Editing a minibinder against a Bacteroidales DUF1893 domain-containing protein

The site on this DUF1893 domain-containing protein from Bacteroidales poses a mixed chemical problem. Its helices expose nonpolar side chains among charged ones, and the neighbouring loops are polar and rich in arginine. A binder has to cover the greasy surface while compensating any polar groups it takes out of water.

Target sequence: MDELIRLLNEGNYSCVVRQGEETRTFSRRGVADLYDLYATDRAFLKGAWLADKVIGKGAAALMVLGGVSRVWTRVVSTPALALLRKGGVEVAYAEEAPCIINRTRTGRCPLETLCDVSDNPVELYPVIEDFVRRVREAGEKEKTISEK

Starting binder, 70 residues: GEEESYYPFLLKVRDEQGEPYLLYMYFSADDDDDDEDSYYIKYFELRTLDGDFVERFPADSNVLSYFRLQ

Backbone model:
């Protein structure tokens, strides 16, 4: 685990995942990269070790569904920590926060808030999928309008 | 105006008594960044299944903690 934590911090990544001898790194904040990994190559998550800077309940649900075995994070939300433990994920962290706040610190992250409606990762998956899709569609519309 | 925001996120939920509702979360981007963590909640709106308005909640409400997915 110490090697993953070093890679995360020194490489300025948001998430690093190790499966056997292979390591993958991600730099985007939020759940989109983890969602894509789960949706397209779920086997990479099963039994994997993962280090992440900030874990909210949505990311925690994906880690549980993917069968991640061990996680380290700098910050984990209270709902995320509960979900990871219930899902049998070994978790270590530097800080526990009541919830995940958005980047601009104007309030709770929307996905973190949406996840309040269930403690079941299976039930949360379609909520996460729909949220990722909606954010991507919104970003594409904004980009098209502003380019004109 | 509501026309400058993204489409609301919609969940079908039940309250603690099992009564079904439509729960809308209105959200927007804080800047023009494509990052998902740049989004923020504007407010929530609760409606009956027939679409009748019940209540609006502020962005910092814990309203979702009183509901479960239907």
């Amino acid at each position: 685990m110490d090697e993953l934590i070093r890679l995360l911090n020194e490489g300025n990544y948001s998430c690093v995942v190790r499966q056997g001898e292979e390591t993958r790194t991600f730099s985007r904040r939020g759940v989109a990269d983890l969602y894509d990994l789960y949706a397209t190559d779920r086997a990479f998550l099963k039994g994997a070790w993962l280090a992440d800077k900030v874990i909210g309940k949505g990311a925690a649900a994906l880690m549980v569904l993917g069968g991640v075995s061990r996680v380290w994070t700098r910050v984990v939300s209270t709902p995320a920590l509960a979900l990871l433990r219930k899902g049998g994920v070994e978790v270590a962290y530097a800080e526990e926060a009541p919830c995940i706040i958005n980047r601009t610190r104007t309030g709770r992250c929307p996905l973190e808030t949406l996840c309040d409606v269930s403690d079941n990762p299976v039930e949360l998956y379609p909520v996460i999928e729909d949220f990722v899709r909606r954010v991507r569609e919104a970003g594409e519309k904004e980009k098209t309008i502003s380019e004109k | 105006g509501e026309e400058e925001s993204y489409y609301p996120f919609l969940l079908k939920v039940r309250d603690e008594q099992g009564e079904p509702y439509l729960l809308y979360m209105y959200f927007s981007a804080d800047d023009d960044d494509d990052d998902e963590d740049s989004y923020y909640i504007k407010y929530f709106e609760l409606r009956t299944l027939d679409g009748d308005f019940v209540e609006r909640f502020p962005a910092d409400s814990n309203v979702l903690s009183y509901f479960r997915l239907q």

All structures and effects of edits are inferred from computational predictions, and none is measured. Each candidate is made from the running best and compared with it. Edited residues always belong to the binder.

1. The edits are Leu11 to Val and Asp37 to Ser. Leu11, on the first strand, touches target Leu114, Val117 and Val127. Loop residue Asp37 rests on target Arg29 and shares a backbone hydrogen bond with Arg103. Predicted affinity following the pair turns out lower, and the starting design remains the running best. Ser37 keeps both contacts, but Val11 has no lasting partner, which suggests that valine is too short to reach the nonpolar patch.

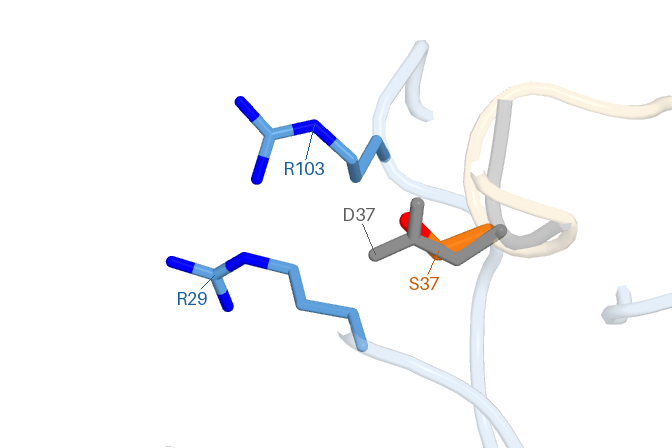
Asp37 to Ser beside target Arg29 and Arg103, with the old side chain gray, the new one orange and target residues blue. Throughout, dashed lines are the polar contacts of just the one model drawn; a bond that most other predictions lack is treated as absent in the text.

2. Pro8 to Ala comes with Leu11 to His. The backbone of Pro8 hydrogen-bonds to target Arg134, and Leu11 sits on its nonpolar patch. Introduce both and what you get is a steep decline in predicted binding. The binder cannot be placed reliably, so its contacts are unknown. A polar ring among aliphatic side chains is a plausible cause, though the edits are not separated.

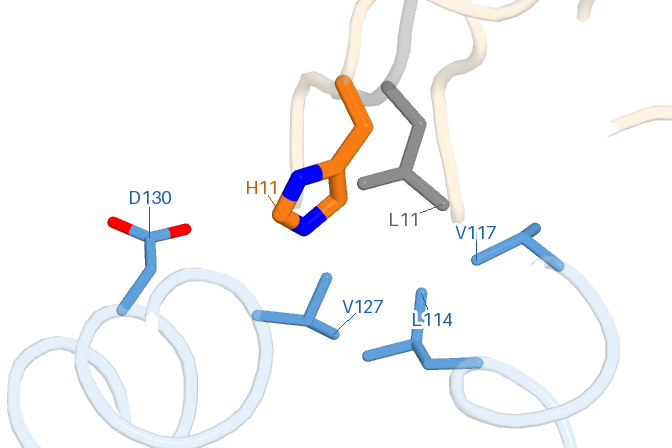
Leu11 to His, with target Leu114, Val117, Val127 and Asp130.

3. Phe9 to Met changes a first-strand residue lying against target Leu114, Val127, Asp130, Phe131 and Arg134. Note: this edit is expected to strengthen the complex, and the candidate becomes the running best. Met9 touches the same residues except Val127, and binder Tyr39 now reaches target Ala138. A flexible thioether side chain may fit between these helices more comfortably than a rigid ring.

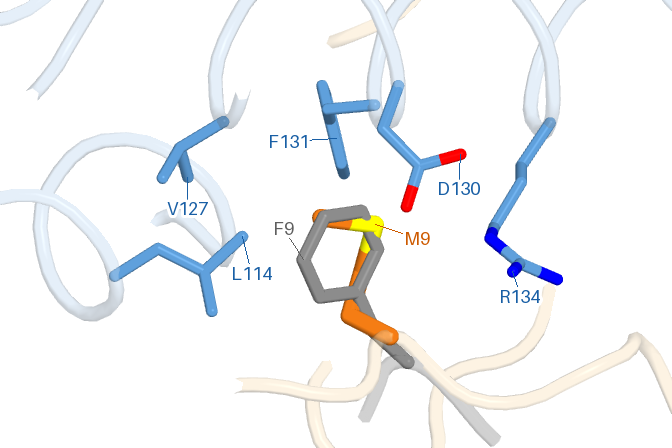
Phe9 to Met among target Leu114, Val127, Asp130, Phe131 and Arg134.

4. The edit is Leu69 to Tyr, near the binder's C-terminus. Leu69 pairs its backbone with target Val117 and touches Val117, Glu123 and Val127. Tyrosine is likely a setback for predicted binding and is dropped. It keeps the backbone bond but trades target Glu123 for Pro126, so the larger ring may sit less well at this edge.

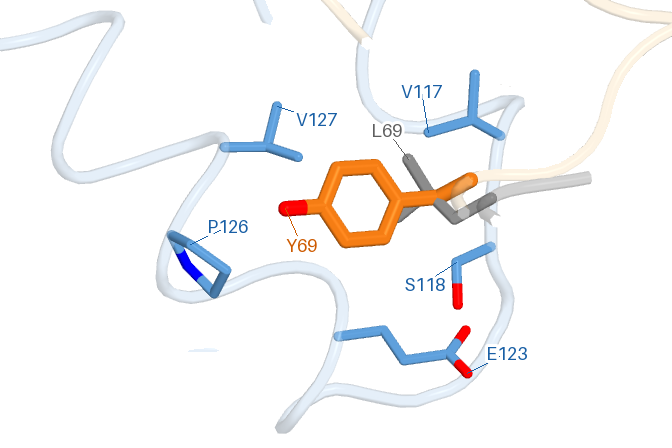
Leu69 to Tyr, with target Val117, Glu123, Pro126 and Val127.

5. Tyr7 to Leu is paired with Asp35 to Arg. Tyr7, on the first strand, grazes target Arg134 and Glu137, while loop residue Asp35 just reaches target Arg29. Computed affinity following these edits turns out higher, and both are carried forward. Leu7 only brushes Arg134. Arg35 lies against target Arg103 despite their like charges. Binder Phe27 gains target Pro110 and binder Glu36 gains target Val31, although binder Asp37 loses a salt bridge to Arg29. The benefit may come from this resettling and cannot be assigned to either edit.

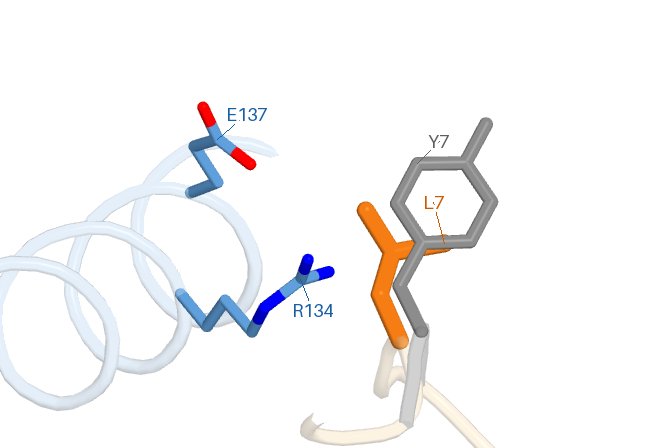
Tyr7 to Leu near target Arg134 and Glu137.

6. The edits are Pro8 to Ile and Leu64 to Val. Pro8 bonds through its backbone to target Arg134, and Leu64, in the binder's helix, touches target Thr113 and Val117. Introduce the two and what you get is an improvement in modelled binding, and a new running best. Ile8 keeps the bond, Val64 meets target Thr113, Leu114 and Asp116, and binder Leu7 gains target Val135. Isoleucine generally suits a strand better than proline, and valine may let the helix sit differently. Either could be responsible.

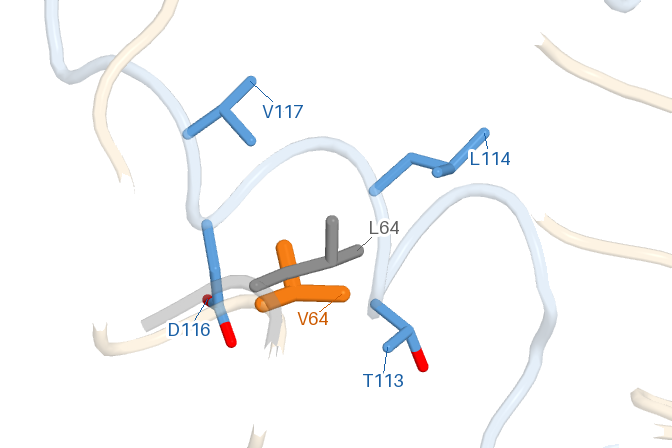
Leu64 to Val, with target Thr113, Leu114, Asp116 and Val117.

7. Glu36 to Asp accompanies Ala59 to Val, both in loops. Glu36 touches target Gly30, Val31 and Phe131 and hydrogen-bonds to the backbone of Val31 and Ala32. Ala59 skims target Arg108. Note: the pair is expected to weaken the complex greatly. Val59 still skims Arg108, while Asp36 is left with only a faint contact to target Arg29. One methylene shorter, the carboxylate probably cannot reach the backbone at the start of the target helix, though Val59 may share the blame.

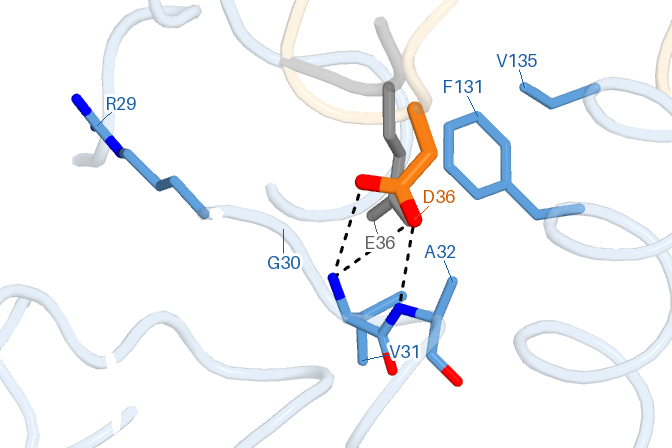
Glu36 to Asp, with target Arg29, Gly30, Val31, Ala32 and Phe131.

8. Tyr39 to His alters a loop residue that lies on target Pro110 and Val135 and bonds through its backbone to Asn102. The edit is likely a setback for computed binding. His39 retains all these contacts, so they do not explain the loss. A smaller, more polar ring may cover the same nonpolar surface less effectively.

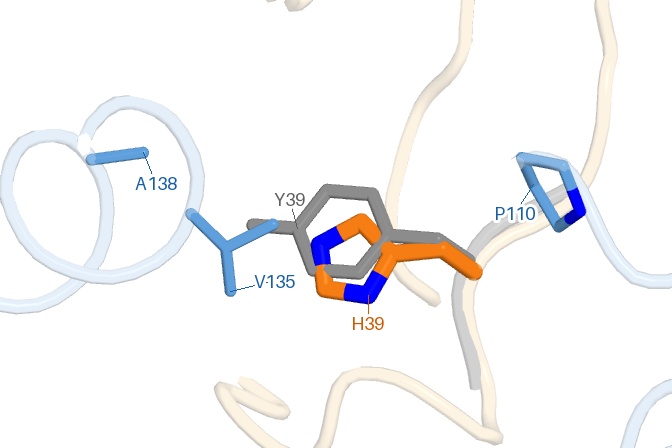
Tyr39 to His beside target Pro110, Val135 and Ala138.

9. This candidate combines Leu11 to Ile with Tyr39 to Asn. In the running best, Leu11 touches target Val117 and Val127, and Tyr39 engages target Asn102, Pro110 and Val135. Predicted affinity following the edits turns out much lower. Ile11 keeps only Val117 and Asn39 only Pro110, with the backbone bond gone. Reduced nonpolar coverage at both positions probably contributes.

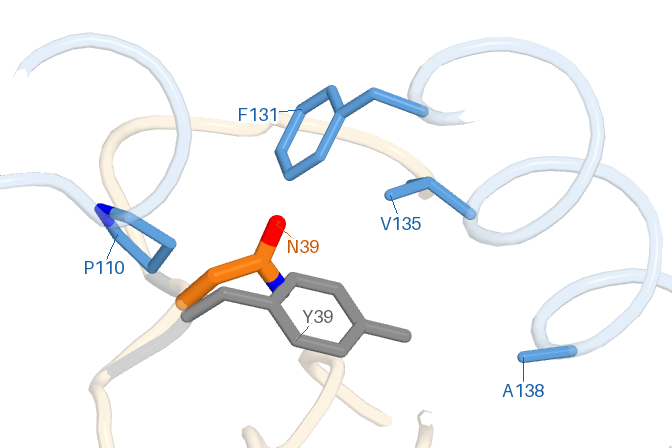
Tyr39 to Asn, with target Pro110, Phe131, Val135 and Ala138.

10. Ile41 to Trp replaces a third-strand residue resting on target Pro110 and Thr113. Introduce it and what you get is a sharp decline in expected binding. No dependable arrangement of the complex emerges. The indole may simply be too bulky for the space that isoleucine occupies.

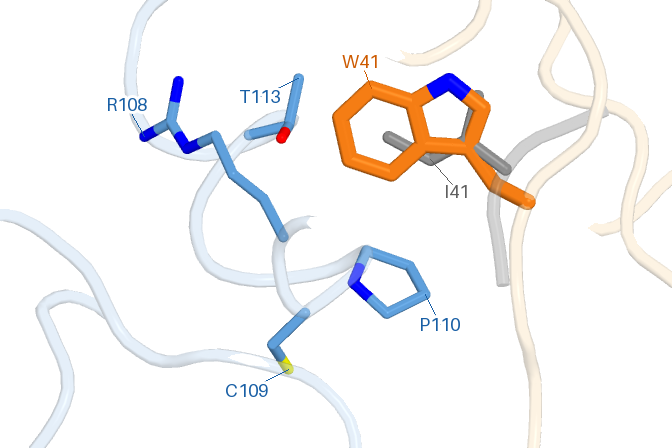
Ile41 to Trp, with target Arg108, Cys109, Pro110 and Thr113.

11. The edits are Asp37 to Gly and Tyr39 to Phe. Asp37 touches target Arg29 and Arg103, and Tyr39 covers target Pro110 and Val135. Note: together they are expected to weaken the complex. Phe39 reproduces the tyrosine's contacts. Gly37 keeps only the backbone bond to Arg103, and binder Glu36 loses its bond to target Ala32. Glycine may loosen the loop, but a role for the missing hydroxyl is not excluded.

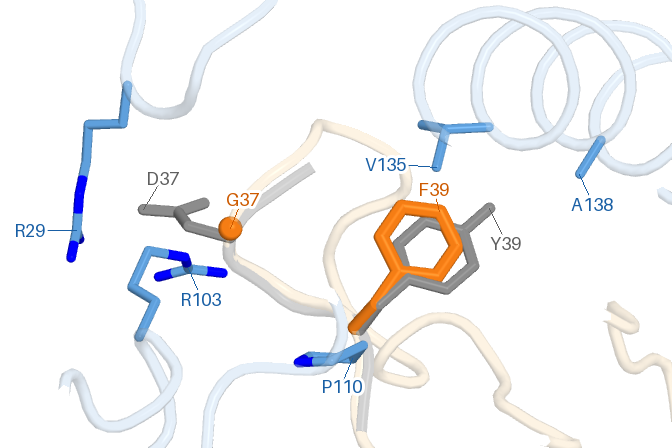
Tyr39 to Phe and Asp37 to Gly, with target Arg29, Arg103, Pro110 and Val135.

12. Asp60 to Asn removes a charge from a loop residue in marginal contact with target Arg108. This is likely a wash for predicted binding, and Asp60 stays. Asn60 has no persistent target contact, which suggests that this peripheral charge contributes little.

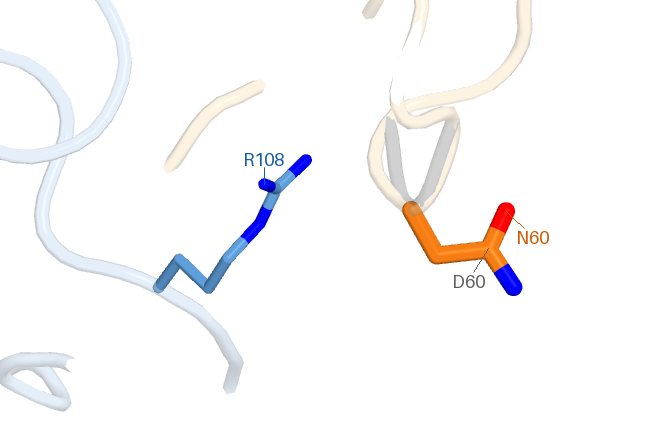
Asp60 to Asn near target Arg108.

13. Ala59 to Glu adds a charge where alanine only grazes target Arg108. Modelled affinity following the edit turns out essentially unchanged, so it is not adopted. Glu59 hydrogen-bonds to Arg108 through its backbone, and the new carboxylate apparently adds little.

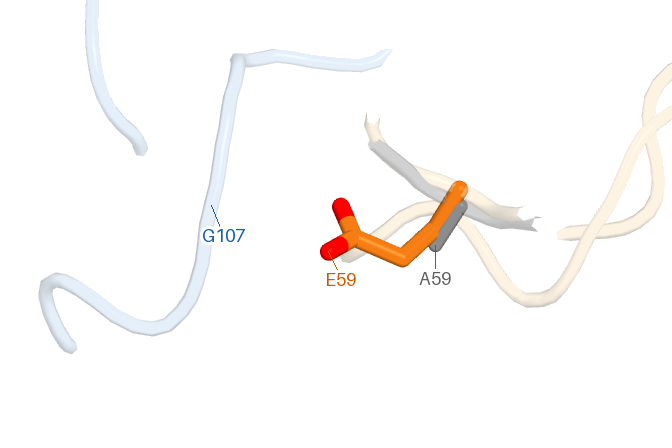
Ala59 to Glu near target Gly107.

14. Leu7 to Phe comes with Asp37 to Trp. Leu7 lies on target Val135 and Ala138, while Asp37 touches target Arg29 and Arg103 and pairs with the latter's backbone. Introduce both rings and what you get is a large decline in predicted binding. Phe7 shifts to target Arg134 and Val135. Trp37 moves onto target Ile100, Asn102 and Cys109, and binder positions 37, 39 and 61 lose their backbone bonds to the target. Tryptophan plausibly displaces the loop, though its effect is not isolated.

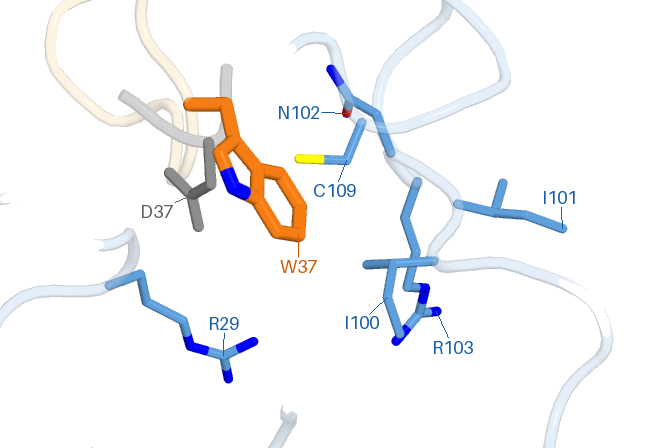
Asp37 to Trp, with target Arg29, Ile100, Asn102, Arg103 and Cys109.

15. The edits are Leu7 to Met and Ile41 to Thr. Leu7 touches target Val135 and Ala138, and Ile41 touches target Pro110 and Thr113. Note: this pair is expected to weaken the complex substantially. Met7 keeps its partners and adds target Arg134. Thr41 gives up its packing for hydrogen bonds to the backbone of target Arg108, and binder Val64 leaves target Thr113 and Leu114. The new polar bonds seem a poor exchange for the lost packing, although Met7 may also matter.

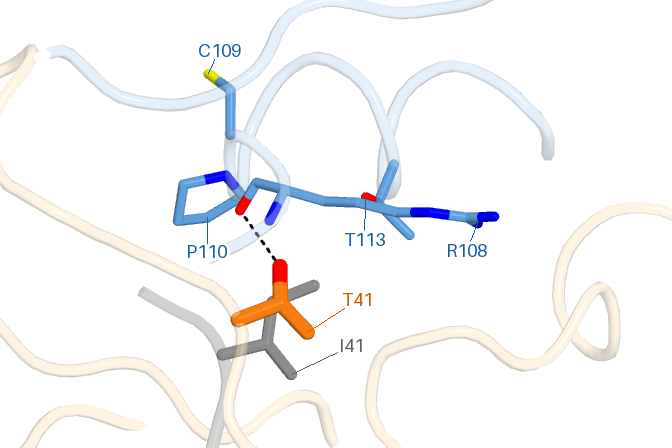
Ile41 to Thr, with target Arg108, Cys109, Pro110 and Thr113.

16. Glu36 to Asp is combined with Tyr39 to Asp. Glu36 bonds to the backbone of target Val31 and Ala32, and Tyr39 spans target Pro110 and Val135. The pair is likely a setback for computed binding. Asp36 again loses its bonds and merely brushes target Arg103, while Asp39 loses Val135. Both side chains appear too short for their sites. The contacts do not explain why the loss is milder than in candidate 7.

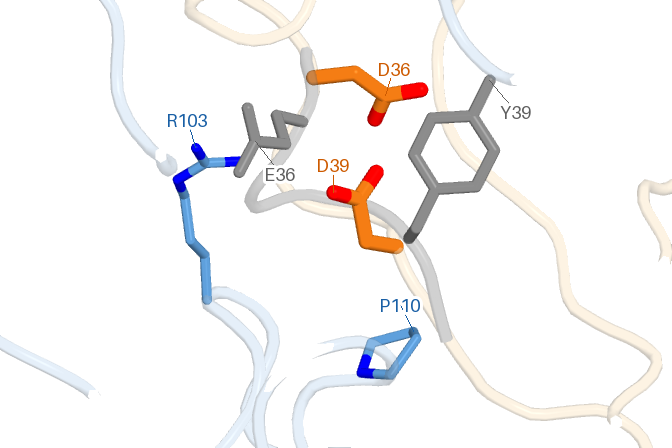
Glu36 to Asp and Tyr39 to Asp near target Arg103 and Pro110, with the old binder superimposed on the new pose.

17. Asp34 to Asn changes a loop residue touching target Gly139. Predicted affinity following this edit turns out about the same, and the running best stands. Asn34 keeps that contact and adds a hydrogen bond to the backbone of target Val135, which may do little more than replace a bond to water.

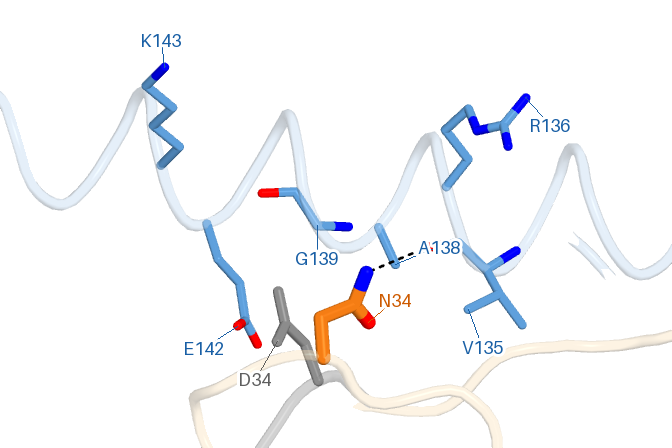
Asp34 to Asn, with target Val135, Ala138, Gly139 and Glu142.

18. The edits are Leu11 to Arg and Gln17 to Asn. Leu11 sits on target Val117 and Val127, whereas loop residue Gln17 has no consistent target contact. Introduce these and what you get is a severe decline in modelled binding. The position of the binder becomes uncertain. Forcing a charge onto the nonpolar patch is the likelier cause, given that Gln17 lies outside the interface.

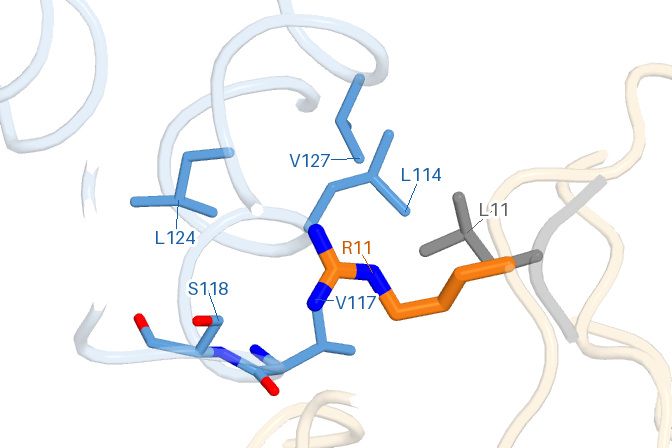
Leu11 to Arg near target Leu114, Val117, Leu124 and Val127, with the variant superimposed on the earlier design's pose.

19. Leu69 to Val shortens the residue that touches target Val117, Glu123 and Val127. Note: this edit is expected to leave the complex about as strong as before, and Leu69 is retained. Val69 holds on to Val117 alone, backbone bond included, and binder Val64 gains contact with that same valine. The lost contacts may be dispensable, or offset by the new one.

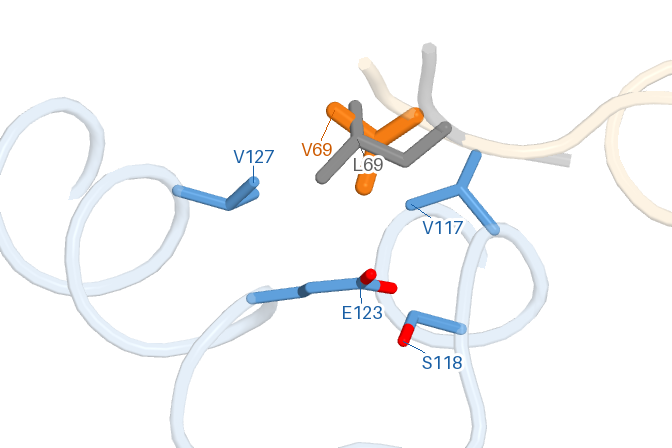
Leu69 to Val, with target Val117, Ser118, Glu123 and Val127.

The best design overall is candidate 6, which carries Tyr7 to Leu, Pro8 to Ile, Phe9 to Met, Asp35 to Arg and Leu64 to Val. It is predicted to bind far better than the start, and its interface is modelled with confidence.

Final sequence: GEEESYLIMLLKVRDEQGEPYLLYMYFSADDDDDREDSYYIKYFELRTLDGDFVERFPADSNVVSYFRLQ

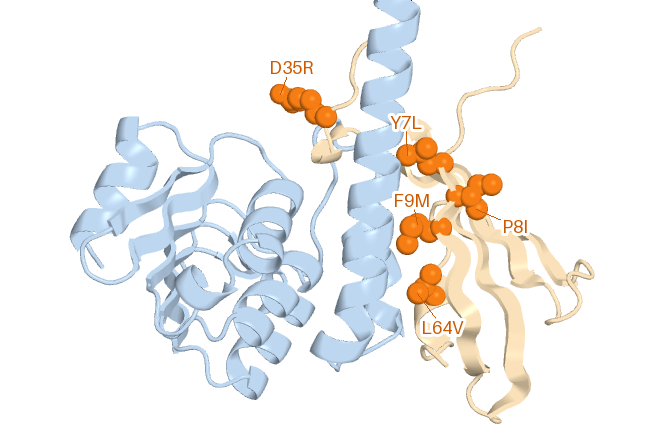
The whole final complex, with the target pale blue, the binder pale orange and side chains that differ from the start as orange spheres.

Against this target's helices, the predictions favor moderately sized nonpolar side chains. Binder Met9 is preferred to phenylalanine against target Leu114, Val127 and Phe131. Binder Leu11 covers target Val117 and Val127, and binder Ile41 covers target Pro110 and Thr113. Every candidate that replaces either of these two fares worse. Binder position 69 pairs with the backbone of target Val117 and accepts leucine or valine better than tyrosine. Binder Leu7 with Arg35, and Ile8 with Val64, are supported only as pairs.

In the binder's acidic loop, the predictions favor Glu36 for its reach to the backbone of target Val31 and Ala32, Asp37 alongside target Arg103, and Tyr39 across target Pro110 and Val135. They argue against shortening binder position 36, putting glycine or tryptophan at 37, using smaller polar residues at 39, or placing polar or bulky groups at 11 and 41, although much of this evidence comes from paired edits. The charge changes tried at peripheral binder positions 34, 59 and 60 make little predicted difference, even when they bring a new hydrogen bond.